# Fitting a minibinder to ribosomal protein bS6

The starting design is a 67-residue, three-helix minibinder lying against the beta sheet of its target, small ribosomal subunit protein bS6 from the Bacteroidota/Chlorobiota group. Every structure and binding effect here comes from computation, not measurement.

Target: MIHTRIYESVIILNATLEDVQIDAEVEKIKDFLQKNGAEVRAVEKWGRRRLAYAIKKKNNGFYVLYEFKAPGDVIAKLERQYHLNENIIRFLTIELDKKALKAKEVGHKMPGSEPPQQPAAAPAADAKGGTK

Starting binder: DEEEELSPKERRKFRKEKARLAKKLLKLAKKKGKEDLFYRFYRQVKNAPPSMMRPAFEIFKRYLEAQ

The binder's helix 2 follows the target strand bearing Leu92, Ile94 and Glu95. Helix 3 crosses the sheet from target Val10 and Ile12 to Glu44 and Trp46, while binder Leu6, Phe14 and Pro50 meet Tyr53 in a target loop. Each variant is compared with the parent sequence, the best design so far.

## Helix 2 and the hydrophobic patch

How does L37I/Q44F alter recognition of the target?

Result: Predicted recognition worsens sharply. In the parent, binder Leu37 only grazes target Asp97, but Gln44 lies against Ile94 and Glu95 and hydrogen-bonds to the Glu95 backbone. Phenylalanine cannot make that bond, which may be why no reliable pose emerges, though the two swaps cannot be separated.

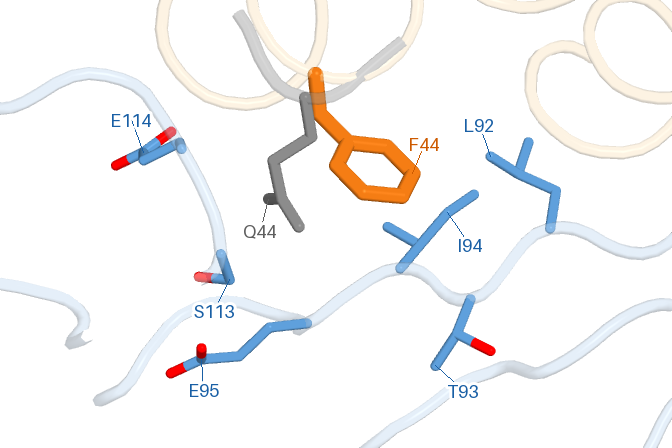
Q44F overlaid near target Ile94 and Glu95, with the old side chain gray, the new one orange and target residues blue. These views use one predicted model apiece and draw its polar contacts as dashes; a bond that most other predictions lack is treated as absent in the text.

Would M52F be a gain or a loss for binding?

Result: A large predicted loss. Binder Met52 nestles among target Val10, Ile12, Arg90, Phe91 and Leu92. With phenylalanine the binder finds no convincing placement, suggesting that this site suits a flexible chain better than a rigid ring.

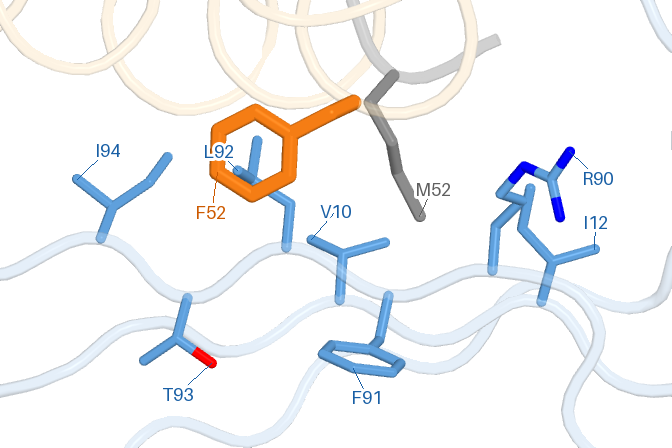
M52F overlaid near target Val10, Ile12 and Leu92.

Does A48Q/R62S make the binder less sticky?

Result: Yes, less sticky in the model. Binder residue 48 touches target Leu92 as either alanine or glutamine, but Ser62 gives up arginine's salt bridge to target Glu44, and the pose shifts. The missing charge pair is the likelier cause.

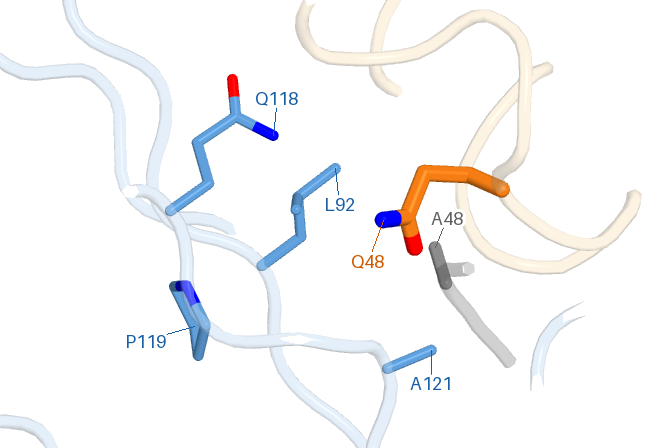
A48Q beside target Leu92.

What does E2K/F41Y do to recognition?

Result: Predicted recognition worsens. Binder Glu2 brushes target Ile55 and Arg90, whereas Lys2 makes no lasting contact, perhaps repelled by the arginine. On helix 2, Tyr41 keeps phenylalanine's contact with target Ile94 and adds Leu96, yet the shifted complex fares worse.

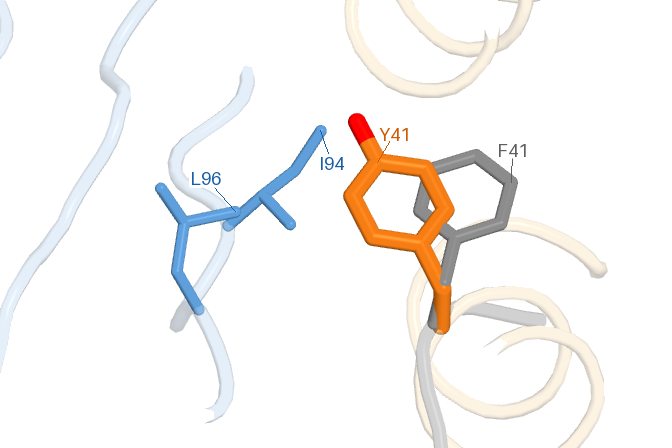
F41Y with target Ile94 and Leu96.

Is Q44M/P50Q a gain or a loss?

Result: A large predicted loss, with no dependable pose. Methionine lacks the amide that binder Gln44 offers the target backbone, and Gln50 replaces a proline resting on target Tyr53. Either could be responsible.

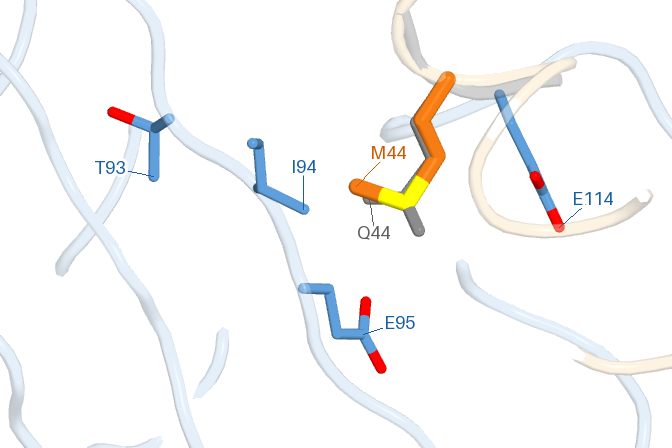
Q44M overlaid near target Ile94 and Glu95.

## Helix 3 and its charges

With R62E, does the binder become less sticky?

Result: Yes, far less by prediction. The swap replaces the binder's positive partner for target Glu44 with another negative charge. Repulsion where there was a salt bridge plausibly explains why the binder no longer settles into a clear pose.

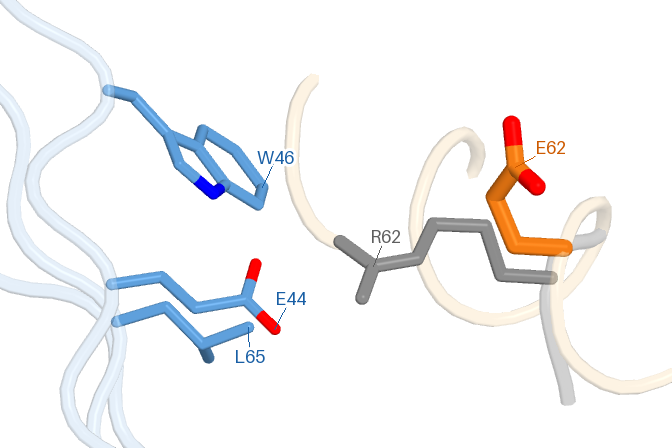
R62E overlaid near target Glu44, Trp46 and Leu65.

How does P50F/E58L change recognition?

Result: Predicted recognition improves, and this variant becomes the parent. Binder Phe50 meets target Tyr53, as proline did. Leu58 surrenders glutamate's salt bridge to target Arg49 and only skims Trp46, but the shifted pose brings binder Phe14 onto target Ala52, Ser51 onto Tyr53 and Tyr63 onto Leu101. That broader packing may outweigh the lost bridge, though neither swap can be credited alone.

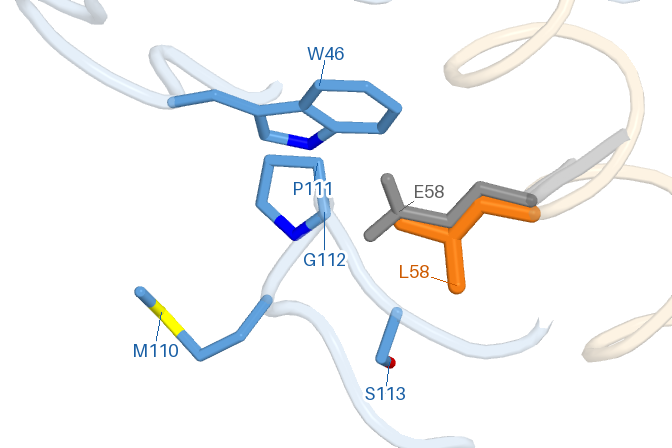
E58L with target Trp46.

## Helix 1 and the loops

Would E4Y/L21P be a gain or a loss?

Result: A predicted loss. Tyr4 drops the binder's faint contacts with target Tyr53 and Arg90, and binder Tyr63 leaves Leu101 as the pose moves. Residue 21 has no steady target contact either way, but proline there may disrupt helix 1.

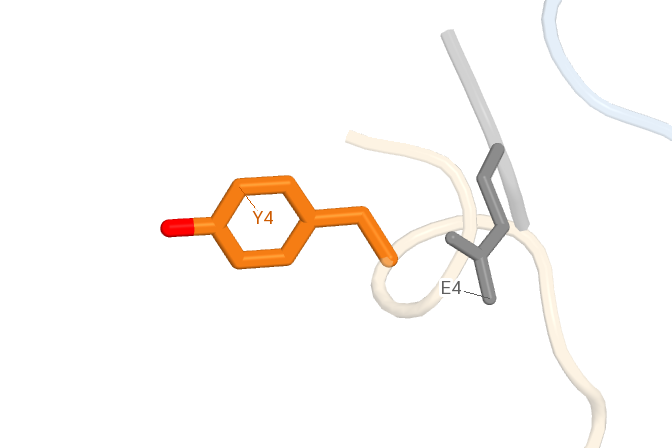
E4Y, with no target residue close enough to draw.

Does A22D/P49L leave the binder less sticky?

Result: Yes, the model finds it much less sticky and cannot place it reliably. Binder Pro49 rests on target Arg90, while Ala22 sits away from the interface. Leucine may loosen the loop, or aspartate, a poor helix former, may unsettle helix 1.

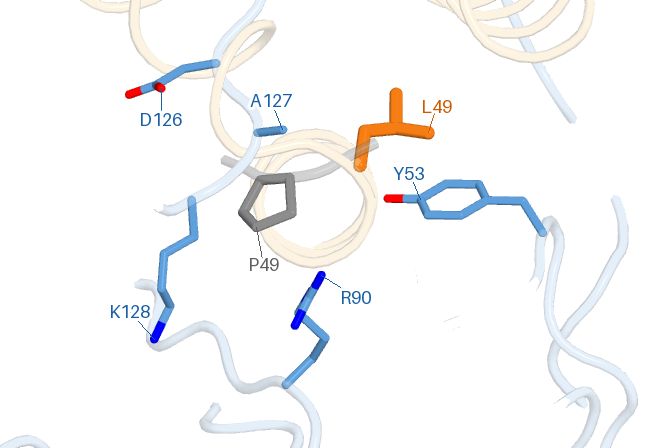
P49L overlaid near target Tyr53 and Arg90.

How does R15Y/K23L affect recognition?

Result: Predicted recognition worsens sharply, leaving no trustworthy pose. Both swaps remove positive charges from the binder's helix 1, but neither original residue holds the target steadily, so contacts do not explain this outcome.

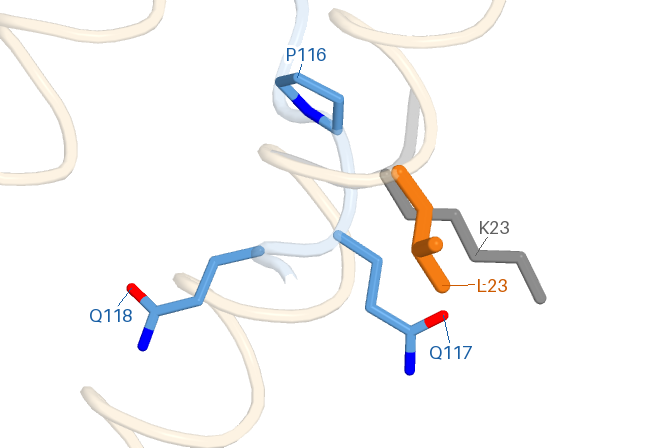
K23L overlaid near target Pro116, Gln117 and Gln118.

Is Q44R/A48Y a gain or a loss?

Result: A large predicted loss, without a settled pose. Arginine can donate hydrogen bonds, but may be too long to reproduce binder Gln44's bond to the target backbone. Tyrosine could also crowd the spot where the small Ala48 meets target Leu92.

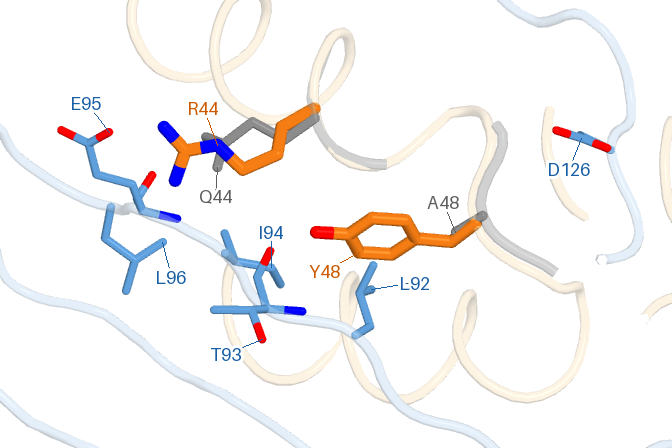
Q44R/A48Y overlaid near target Leu92, Ile94 and Glu95.

## Helix 3 and the loop before it

With F60Y, is the binder less sticky?

Result: Yes, less sticky in the prediction. Binder Phe60 lightly touches target Leu96, and Tyr60 loses that contact, perhaps because its hydroxyl is poorly accommodated. The shifted pose gives binder Glu2 a hydrogen bond to target Tyr53 and a salt bridge to Arg90, which evidently do not compensate.

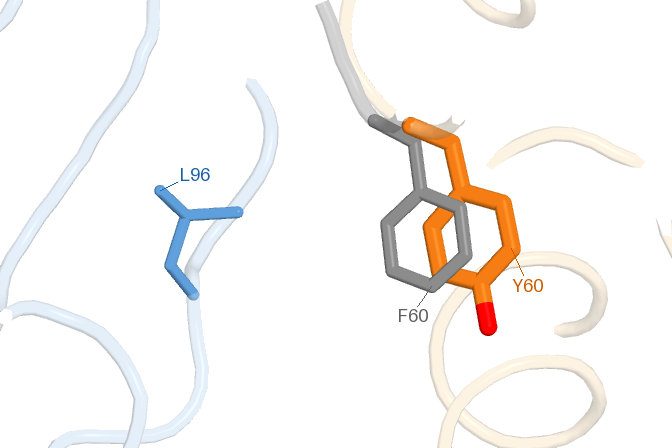
F60Y beside target Leu96.

How does F57V alter recognition?

Result: Predicted recognition is about the same, so the parent stays. Neither side chain steadily touches the target. The pose moves and contacts are traded: binder Glu2 gains target Tyr53 and Phe50 moves from Tyr53 to Ala52, while Pro49 leaves Arg90 and Ile59 leaves Val10.

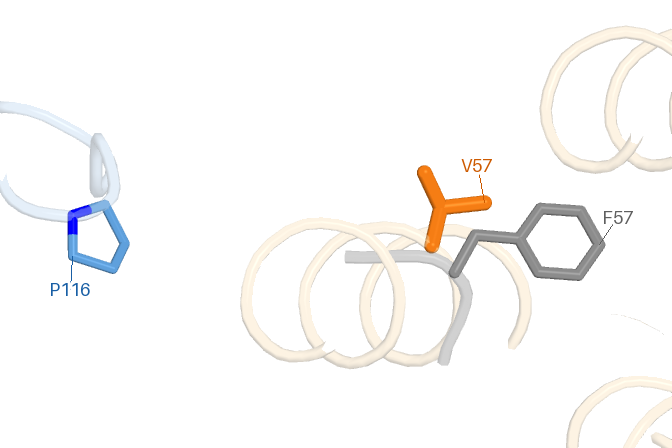
F57V near target Pro116.

Would P49R be a gain or a loss?

Result: A predicted gain, and the swap is carried forward. Binder Arg49 lies against target Arg90, as proline did, despite their like charges, and hydrogen-bonds to the backbone of Ala127 in the target's tail. In the adjusted pose, binder Phe50 loosens from target Tyr53, while Glu2 settles against Tyr53 and Ile55 and bonds to the Lys56 backbone. These additions may outweigh the repulsion.

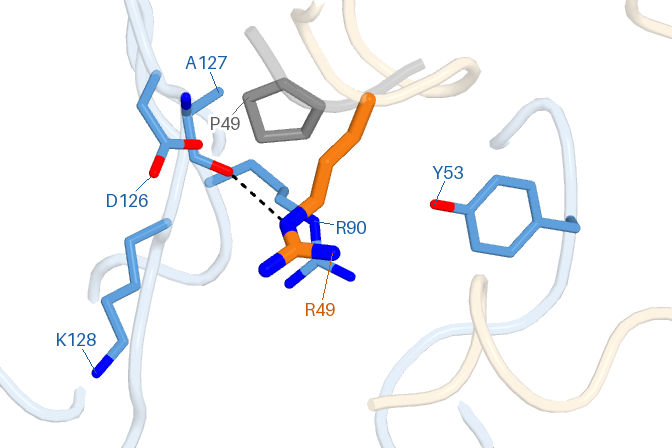
P49R with target Tyr53, Arg90 and Ala127.

## Helices 2 and 3 along the sheet

Does L25V/L37N make the binder less sticky?

Result: No, it is predicted to be stickier and becomes the parent. Binder residue 25 stays off the target, and Asn37 only grazes target Asp97, where leucine had been packing. The pose shifts to seat binder Phe60 on target Leu96, so the benefit may be indirect, and could come from either swap.

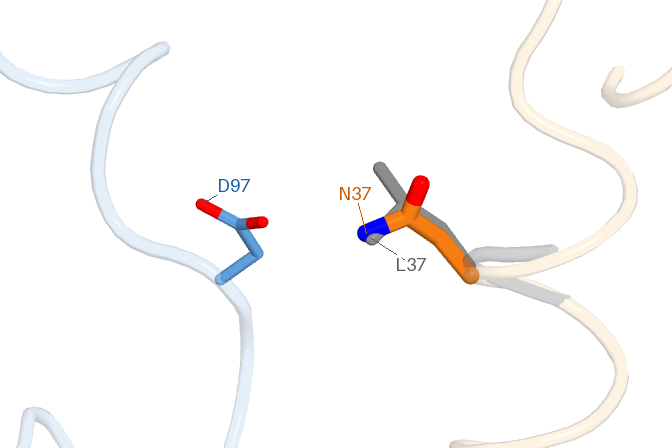
L37N with target Asp97.

What does R62H do to recognition?

Result: Predicted recognition worsens greatly. Histidine, shorter than arginine and mostly neutral, scarcely reaches target Glu44, and the salt bridge disappears. Binder Val45 and Ala48 also slip off target Ile94 and Leu92, suggesting that Arg62 helps hold the whole pose.

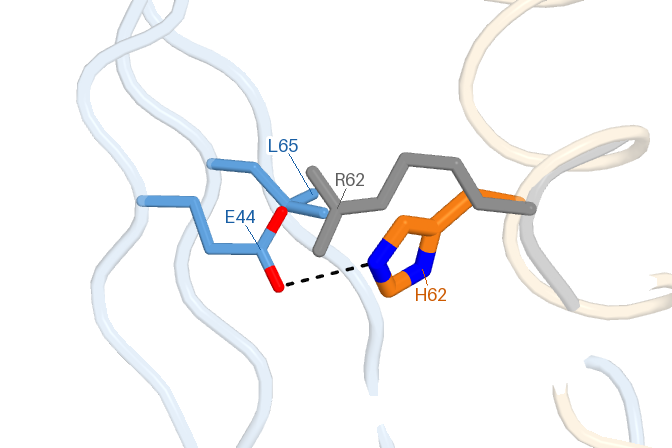
R62H with target Glu44 and Leu65.

Is F41I/Q44Y a gain or a loss?

Result: A large predicted loss, with no credible pose. Both binder positions normally cover target Ile94. Isoleucine offers less surface than Phe41, and tyrosine probably cannot mimic Gln44's backbone bond, so either may contribute.

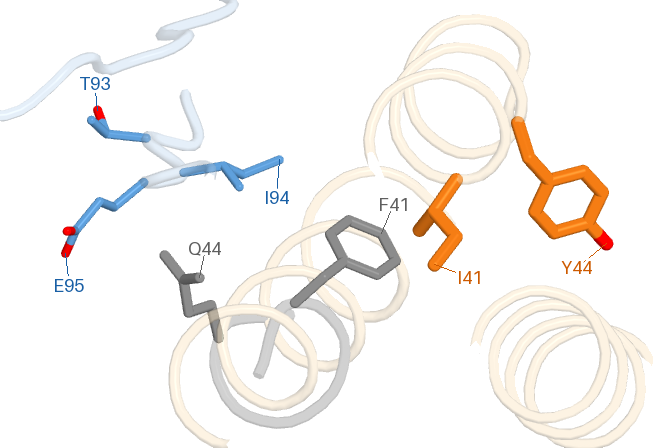
F41I/Q44Y overlaid near target Thr93, Ile94 and Glu95.

With Q44L/F50E, does the binder become less sticky?

Result: Yes, much less in the model, which yields no firm placement. Leucine is close to binder Gln44 in size but cannot hydrogen-bond through its side chain. Glu50 also puts a charge where phenylalanine brushed target Tyr53, so the cause remains uncertain.

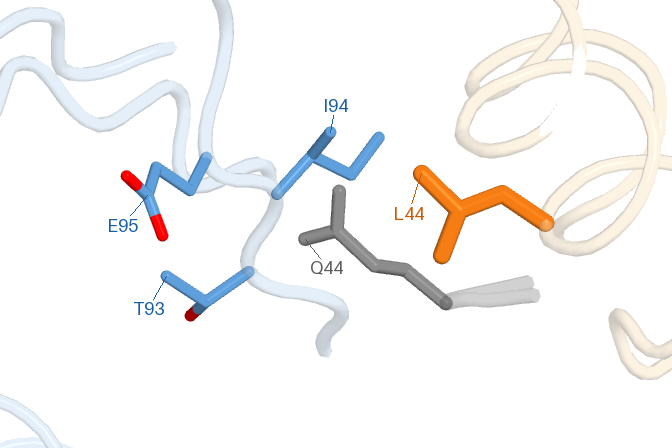
Q44L overlaid near target Thr93, Ile94 and Glu95.

## What bS6 wants from a binder

The best design carries L25V/L37N/P49R/P50F/E58L. It has a confidently modelled interface and is predicted to bind far better than the start.

Final binder: DEEEELSPKERRKFRKEKARLAKKVLKLAKKKGKEDNFYRFYRQVKNARFSMMRPAFLIFKRYLEAQ

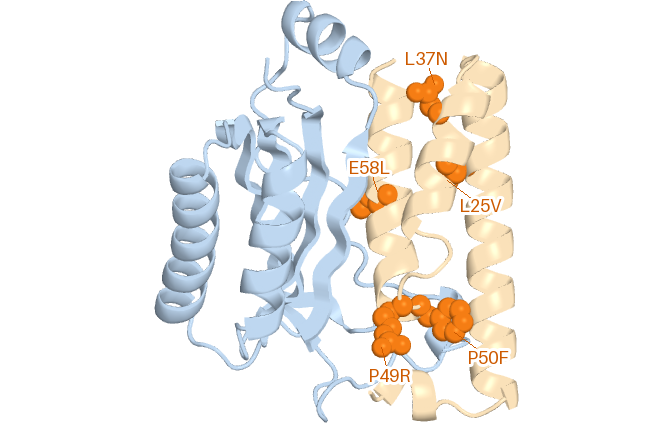
The final complex, with the target pale blue, the binder pale orange and the side chains that differ from the start as orange spheres.

The predictions favor a hydrophobic center: flexible Met52 among target Val10, Ile12 and Leu92, with Ile59 beside it on the sheet. Binder Phe41, Val45 and Ala48 cover target Leu92 and Ile94, while Phe60 and Tyr63 cover Leu96.

Around that center, they favor a long, positive Arg62 facing target Glu44, and Gln44 bonding to the Glu95 backbone. Every variant replacing Gln44 fares far worse, although each also carries a second swap. At the target's Tyr53 loop and Arg90, the final model uses the binder's acidic N-terminus together with Phe14, Ser51 and Arg49, which is an improvement on proline despite the neighboring like charge.

The predictions argue against phenylalanine at binder position 52, tyrosine at 60 and acidic or short side chains at 62. They also suggest caution with helix 1, where swaps away from the interface can accompany large losses.